Mutating an antibody Fv against CueR

The target is the HTH-type transcriptional regulator CueR from Pseudomonadota: MNISEVAKVTDLSVKTIRYYEEIGLVTPHRSSNGYRSFDKRETHKLQFLASARALGFSIENCRSLLALWVDRSRASADVKQIAQDHLTEIEEKIISLRDMQMTLQNLVRACAGDARPDCPILQGLSK

We start from this antibody Fv: VH: QVQLVQSGAEVKKPGASVKVSCKASGYTSTNHNINWVRQAPGQGLEWMGWINPFDGTADYAQKVQGRVTMTADTSTSTAYMDLRSLRSDDTAVYYCARPGSEESPGGLAVWGQGTTVTVSS VL: DIVMTQTPLSLSVTPGQPASISCKSSQSLVDSEGDNLLYWYLQKPGQPPQLLIYEASNRFSGVPDRFSGSGSGTDFTLKISRVEAEDVGIYYCMQSFSLEKTFGQGTKVEIK

Modelled complex:
């Protein structure tokens, strides 16, 4: 596949795929005219990366997971530990998002939503 | 600080080989491919290839294919370019370079100081 | 190979005056998302190259706003609105559309 075809199949931007190439997460082959060509293996790596990034894994974690996935000498305990550390980070983000939700709910409840010039939402955000 | 520090100048005879080193600091060396670019005296820039330091894969420019080997040692954060069967037209400054951020993929943002290689009889 | 051709090869500029450098590619450098994979570098005397412009028109971090890039497809231009003494050196365009990166011949800019 050329880079445009891979971008469509993986739902990644072409720019993101070039970035992954430049940081060594994927290695395209040279086609007969010198352009990027992705075989099944490199396409599957990109699909794996797209999924891991959508779950919020960092690039560093993606390297570790990808290395374990392609090396066949993988240890499921190592994969489990990476995933458990990430779950802790997700739980912290959920708490933060709930705090933000509560703050905005209070500001919205305080706003009359009419033609009056004072708005608690704007005042609260300006603080 | 992100830096690439290269080995010192070399003088070689035709037919010999040279191995230039490029030590990375200020970032995790396996996180970026290392490109090699050379510049003959009074001439422009010529891309020679790149090495993926994480898995050791490399891709070489056609002009040097078969004479160059690029490697990396992750334990020392050092990339190497080995050019064999040297000719007088291999006289050049050899640079290592790495790409920039996700915003500029393909742009060579960080460069080593250069290594002068002189091939003379 | 994608051939990159720069004009002029040498340019003498009065301080404070504009300069313009052309770069032409043998093939279109536009990807399927409309980005031009064209890069500009400055090599000051005795220094390695430094990235100025990425993807034809974007200034790299720390590059003064007197530098601007424009163009699309096969025709690209680097402009310096007011040349300063520190801008002396050789300017290169580079394509990264193909896996084998290629450079223009360089344009030497000097102060007269």
């Amino acid at each position: 596949m050329n880079i445009s075809e891979v971008a469509k199949v993986t739902d990644l931007s072409v720019k993101t795929i070039r970035y992954y190439e430049e940081i060594g997460l994927v290695t395209p082959h040279r086609s007969s005219n010198g352009y990027r060509s992705f075989d099944k293996r490199e396409t599957h790596k990109l699909q794996f990366l797209a999924s891991a990034r959508a779950l919020g894994f960092s690039i560093e974690n993606c390297r570790s997971l990808l290395a374990l996935w392609v090396d066949r000498s993988r240890a499921s305990a190592d994969v489990k530990q990476i995933a458990q550390d990430h779950l802790t980070e997700i739980e912290e983000k959920i708490i933060s998002l709930r705090d933000m939700q509560m703050t905005l709910q209070n500001l919205v409840r305080a706003c009359a939503g009419d033609a009056r010039p004072d708005c608690p939402i704007l005042q609260g955000l300006s603080k | 600080q992100v830096q690439l520090v290269q080995s010192g100048a070399e003088v070689k005879k035709p037919g010999a080989s040279v191995k230039v080193s490029c030590k990375a600091s200020g970032y995790t060396s396996t996180n970026h491919n290392i490109n090699w670019v050379r510049q003959a005296p009074g001439q422009g820039l010529e891309w020679m290839g790149w090495i993926n330091p994480f898995d050791g894969t490399a891709d070489y420019a056609q002009k040097v294919q078969g004479r160059v080997t690029m490697t990396a040692d992750t334990s020392t954060s050092t990339a190497y370019m080995d050019l064999r069967s040297l000719r007088s037209d291999d006289t050049a400054v050899y640079y290592c370079a790495r790409p920039g951020s996700e915003e500029s993929p393909g742009g060579l943002a960080v460069w080593g100081q250069g290594t002068t290689v002189t091939v003379s009889s | 190979d994608i051939v990159m051709t720069q004009t002029p090869l040498s340019l003498s500029v009065t301080p404070g005056q504009p300069a313009s450098i052309s770069c032409k590619s043998s093939q279109s450098l536009v990807d399927s998302e409309g980005d031009n994979l064209l890069y500009w570098y400055l090599q000051k005397p005795g220094q390695p190259p430094q990235l100025l412009i990425y993807e034809a028109s974007n200034r790299f971090s720390g590059v003064p706003d007197r530098f601007s890039g424009s163009g699309s497809g096969t025709d690209f231009t680097l402009k310096i609105s007011r040349v300063e003494a520190e801008d002396v050196g050789i300017y290169y365009c580079m394509q990264s559309f193909s896996l084998e990166k290629t450079f223009g011949q360089g344009t030497k800019v000097e102060i007269k």

Let's look at the site. A helical stretch of CueR presents basic Lys15 and Arg18, aromatic Tyr19, and acidic Glu21 and Glu22. A loop adds Gly24 and Thr27, strands bring Arg30, Gly34, Tyr35 and Arg36, and another helix supplies Glu60 and Arg63. Target residues carry no prefix, while antibody residues carry H: or L: for the heavy or light chain, numbered sequentially along each.

Every structure and binding outcome here is a computer prediction, with nothing measured. Each candidate is made from, and compared with, the best design so far, which we call the template.

1. For the H:Pro105Ala variant, the interface with CueR is predicted to bind better. In CDR-H3, proline lies against Lys15, Arg18 and Tyr19, whereas alanine keeps only Tyr19. Meanwhile, H:His32 settles against Ile23 and H:Asn33 against Glu22. Perhaps removing the rigid ring lets the neighbouring heavy-chain loop sit closer. This becomes our template.

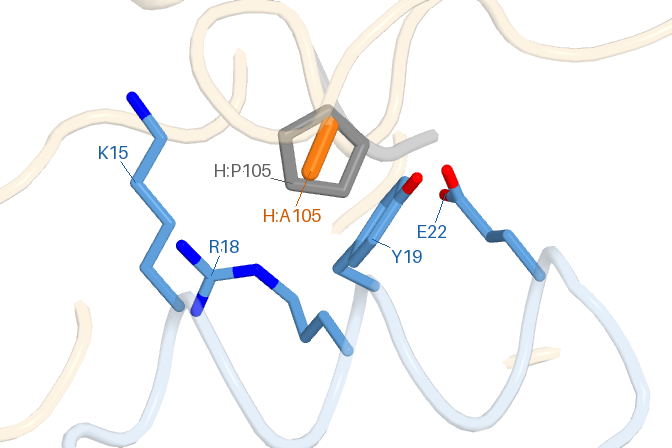
H:Pro105Ala, with the old side chain in gray, the new one in orange, and target residues Lys15, Arg18, Tyr19 and Glu22 in blue. Throughout, dashed lines are the polar contacts of just the one model drawn; the text follows the consensus of the predictions, so the two can differ.

2. The H:Glu102Asn/L:Asp35Gly variant looks, in the prediction, like a far worse binder than the template. The CDR-H3 glutamate hydrogen-bonds to Thr16 and rests on Tyr19, while the shorter asparagine only grazes Tyr19. Next door, H:Glu103 loses its backbone hydrogen bond to Lys15. In CDR-L1, glycine gives up a faint contact with Arg18. Removing two acids near a basic patch may be costly, but we cannot divide the blame.

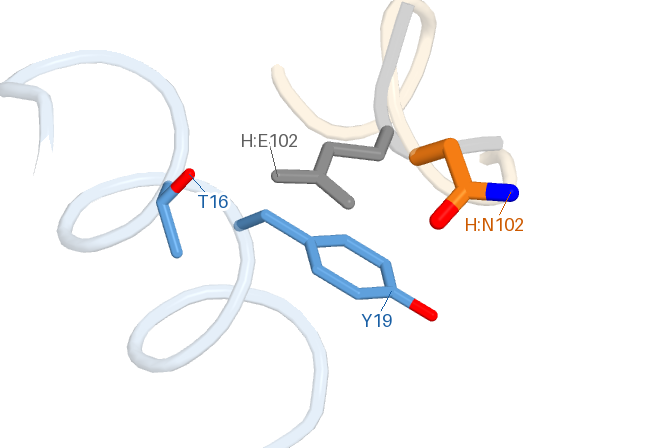
H:Glu102Asn with target residues Thr16 and Tyr19.

3. With H:Trp50Pro/H:Ser101Phe, predicted engagement of CueR wanes. The CDR-H2 tryptophan covers Glu21 and Glu22, and proline makes no lasting contact. In CDR-H3, phenylalanine just brushes Tyr19, as serine does. Hydrogen bonds to Arg30, Thr16 and Lys15 also disappear, although L:Asp35 gains a salt bridge to Lys15. Such scattered changes suggest that the loops shift, possibly because proline distorts the backbone.

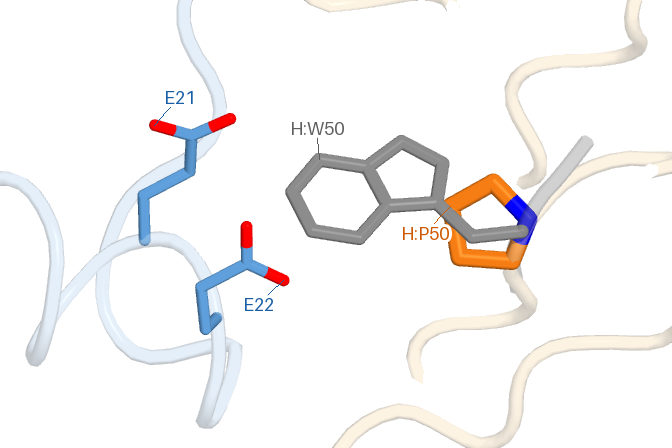
H:Trp50Pro with target residues Glu21 and Glu22.

4. Introducing H:His32Gly/L:Leu99Ile is expected to raise binding. In CDR-H1, glycine trades histidine's packing against Ile23 for glancing contacts with Glu22 and Ile23. In CDR-L3, isoleucine lies against Arg30 and Arg36 just as leucine does, though here without the backbone hydrogen bond to Gly34. These contacts don't explain the gain. We carry both mutations forward.

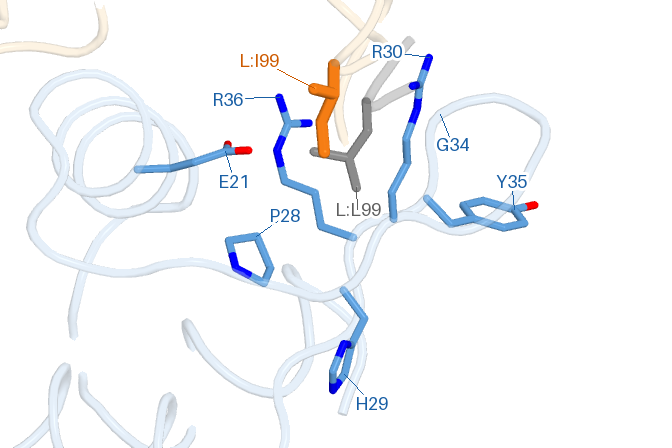
L:Leu99Ile with target residues including Arg30, Gly34, Tyr35 and Arg36.

5. The H:Phe54Tyr variant is modelled to bind CueR about as tightly as the template does. Either ring at this CDR-H2 position rests against Arg63, and the added hydroxyl finds no new partner. We keep phenylalanine.

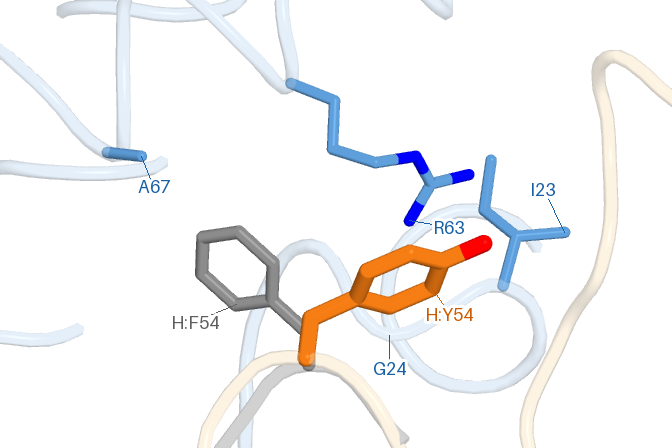
H:Phe54Tyr with target residues Ile23, Gly24, Arg63 and Ala67.

6. For H:Asn33Glu/L:Phe97Leu, the computed interface binds worse. The CDR-H1 asparagine hydrogen-bonds to the backbone of Glu21. Glutamate loses that bond and puts a negative charge beside Glu21 and Glu22. In CDR-L3, leucine preserves the backbone bond to Arg36 and adds contact with Tyr35. Charge repulsion is therefore the likelier cause, although neither mutation is tested alone.

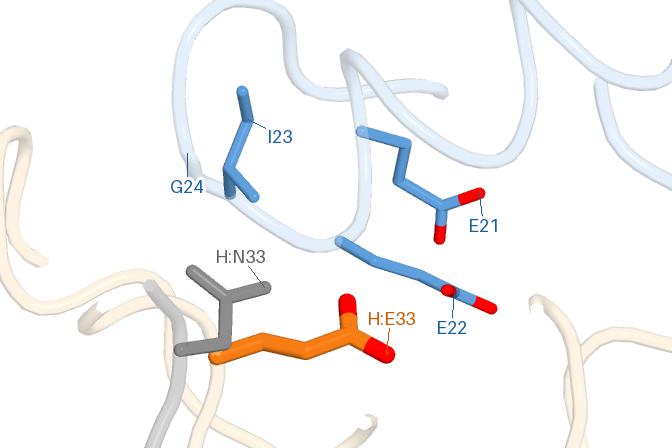
H:Asn33Glu with target residues Glu21, Glu22, Ile23 and Gly24.

7. The L:Phe97Glu/L:Ser98Ile variant looks, as modelled, like a better binder than the template. Both positions are in CDR-L3. Glutamate retains the backbone bond to Arg36 and leans on Tyr35. Where serine only skims Gly34 and Arg36, isoleucine fits against Gly34 and Tyr35. Its larger nonpolar surface plausibly covers this strand better. The pair joins the template.

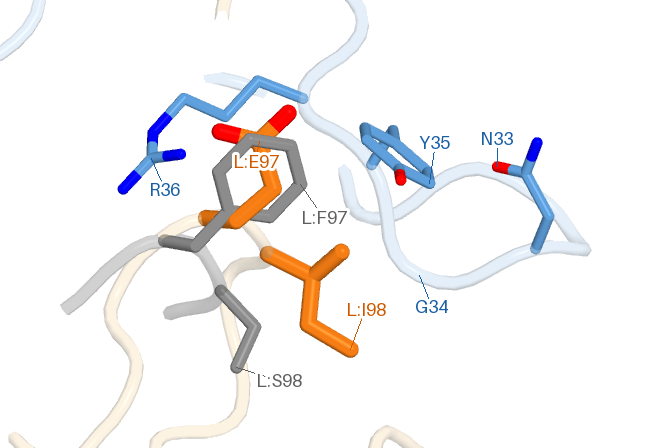
L:Phe97Glu/L:Ser98Ile with target residues Asn33, Gly34, Tyr35 and Arg36.

8. Engagement by the L:Glu33Lys/L:Tyr54Glu variant is predicted to weaken. The original CDR-L1 glutamate sits against Ser13 and Val14 and hydrogen-bonds to the Val14 backbone. Lysine loses all of this, perhaps because it cannot accept that bond and brings positive charge near Lys15. The framework position, L:54, has no stable contact with either side chain. Elsewhere, H:Glu102 lets go of Thr16 and Tyr19, and new hydrogen bonds from H:Ser29 and H:Ser104 apparently don't compensate.

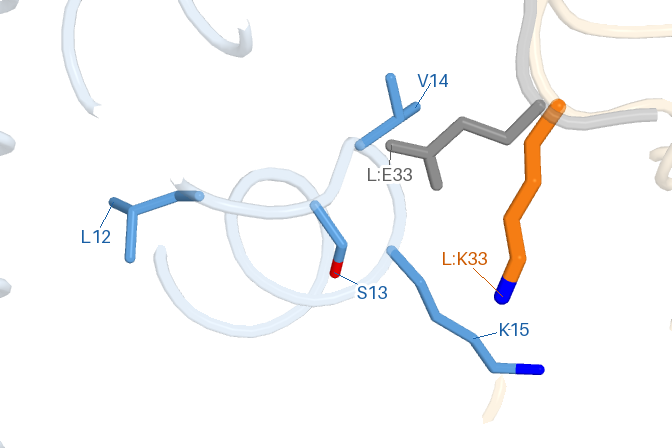
L:Glu33Lys with target residues Leu12, Ser13, Val14 and Lys15.

9. Introducing H:Asn31Val/H:Thr57Leu leaves predicted binding about where it is. In CDR-H1, the backbone hydrogen bond to Arg63 goes, while in CDR-H2 leucine takes over threonine's contact with Thr27. That bond may be dispensable, or the two effects may cancel. The template stays.

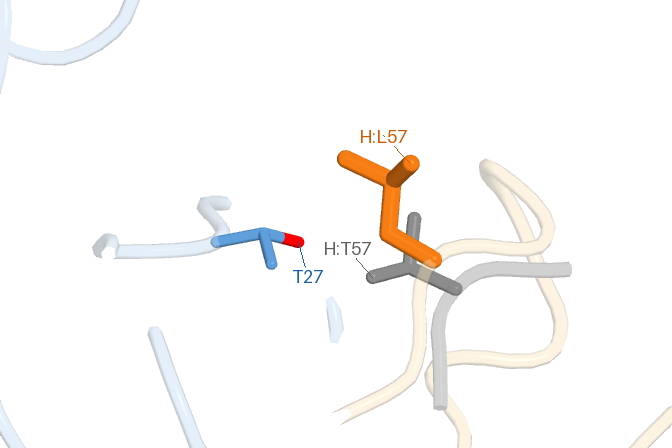
H:Thr57Leu with target residue Thr27.

10. With H:Phe54Tyr, now on the updated template, the complex is computed to hold about as tightly. Both rings lie against Gly24 and Arg63, so the hydroxyl again seems to add nothing, and phenylalanine remains.

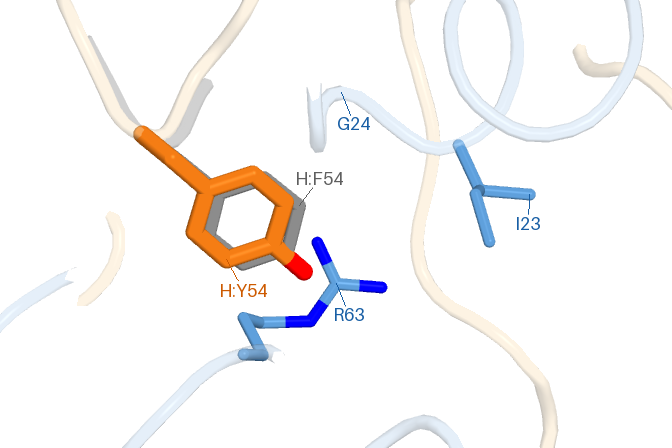
H:Phe54Tyr with target residues Ile23, Gly24 and Arg63.

11. For H:Trp50Asn/H:Gly100Phe, the interface is predicted to bind much the same. Asparagine gives up the packing against Glu21 and Glu22, and phenylalanine in CDR-H3 loses glycine's marginal contact with Tyr19. So the decline in candidate 3 probably reflects proline itself or its partner mutation, more than the missing tryptophan. Neither mutation is kept.

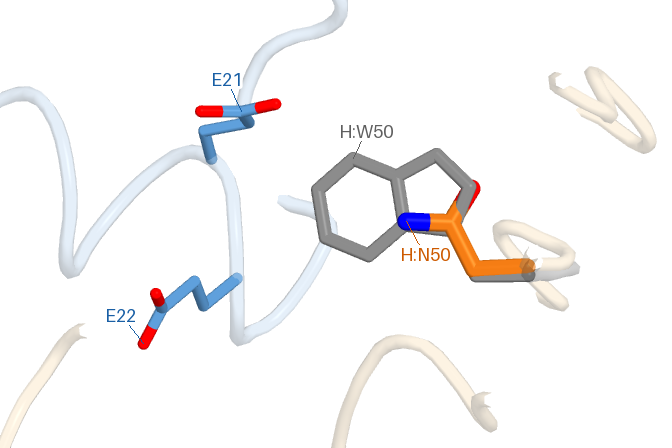
H:Trp50Asn with target residues Glu21 and Glu22.

12. The H:Phe54Lys/L:Glu97Val variant looks, by computation, like a worse binder than the template. Lysine loses Gly24 and scarcely reaches Arg63, a like charge, while nearby H:Asn52 and H:Asp55 lose their hydrogen bonds to Thr27. Valine keeps the backbone bond to Arg36 but drops the Tyr35 contact. Either mutation could contribute.

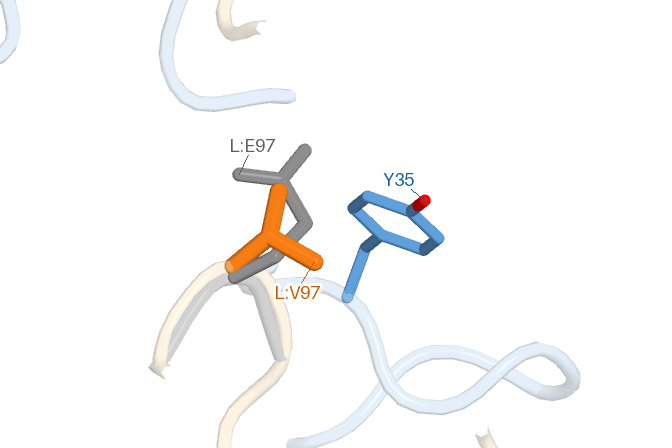
L:Glu97Val with target residue Tyr35.

13. With H:Trp50Arg/L:Glu97Ile, modelled engagement persists essentially unchanged. Arginine forms a salt bridge with Glu21, but it leaves Glu22 and approaches the positive Arg36, so gains and costs may balance. Isoleucine reproduces glutamate's contacts with Tyr35 and Arg36, suggesting that L:97 needs no charge. The template stands.

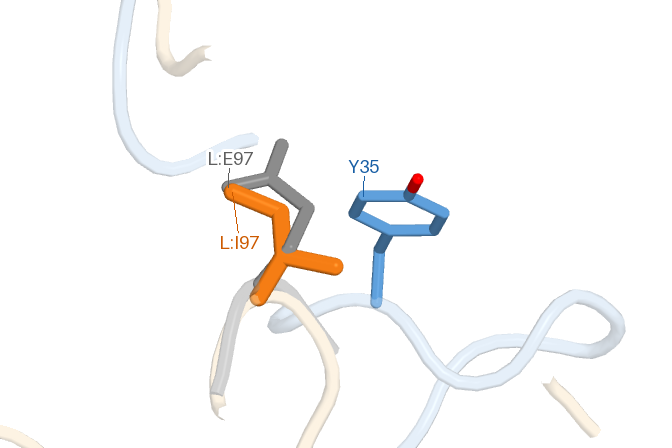
L:Glu97Ile with target residue Tyr35.

14. Introducing H:Ser104Asn is expected to leave binding intact. Neither side chain at this CDR-H3 position makes a persistent contact with CueR, which fits the neutral result. We keep serine.

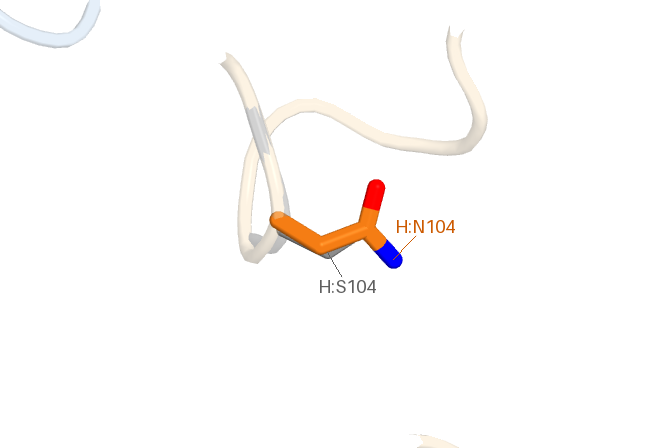
H:Ser104Asn, with no target residue close enough to be drawn.

Our best design is therefore candidate 7, which carries H:His32Gly/H:Pro105Ala/L:Phe97Glu/L:Ser98Ile/L:Leu99Ile. It is predicted to bind far better than the starting Fv, with moderate confidence in the modelled interface.

Here is its sequence: VH: QVQLVQSGAEVKKPGASVKVSCKASGYTSTNGNINWVRQAPGQGLEWMGWINPFDGTADYAQKVQGRVTMTADTSTSTAYMDLRSLRSDDTAVYYCARPGSEESAGGLAVWGQGTTVTVSS VL: DIVMTQTPLSLSVTPGQPASISCKSSQSLVDSEGDNLLYWYLQKPGQPPQLLIYEASNRFSGVPDRFSGSGSGTDFTLKISRVEAEDVGIYYCMQSEIIEKTFGQGTKVEIK

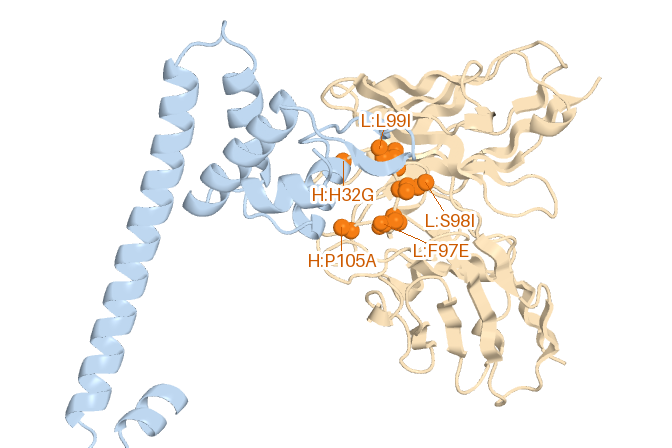
The whole final complex, with CueR in pale blue, the antibody in pale orange, and side chains that differ from the start as orange spheres.

So what does CueR want from a binder? On the strands, the predictions favor nonpolar coverage from L:Ile98 and L:Ile99, a residue at L:97 that reaches Tyr35 while its backbone bonds to Arg36, and the acids H:Asp59 and L:Glu100 at Arg30. Along the helical stretch, they favor glutamates at L:33 and H:102, a neutral hydrogen-bonding asparagine at H:33, and small residues at H:105 and perhaps H:32. Against Gly24 and Arg63, either phenylalanine or tyrosine serves at H:54.

The predictions disfavor an acid facing Glu21 and Glu22, lysine at L:33 or H:54, stripping acids from around Lys15 and Arg18, and proline at the otherwise tolerant H:50. Each of these warnings rests on paired mutations, and among the predicted gains only that of H:Pro105Ala can be traced to a single change.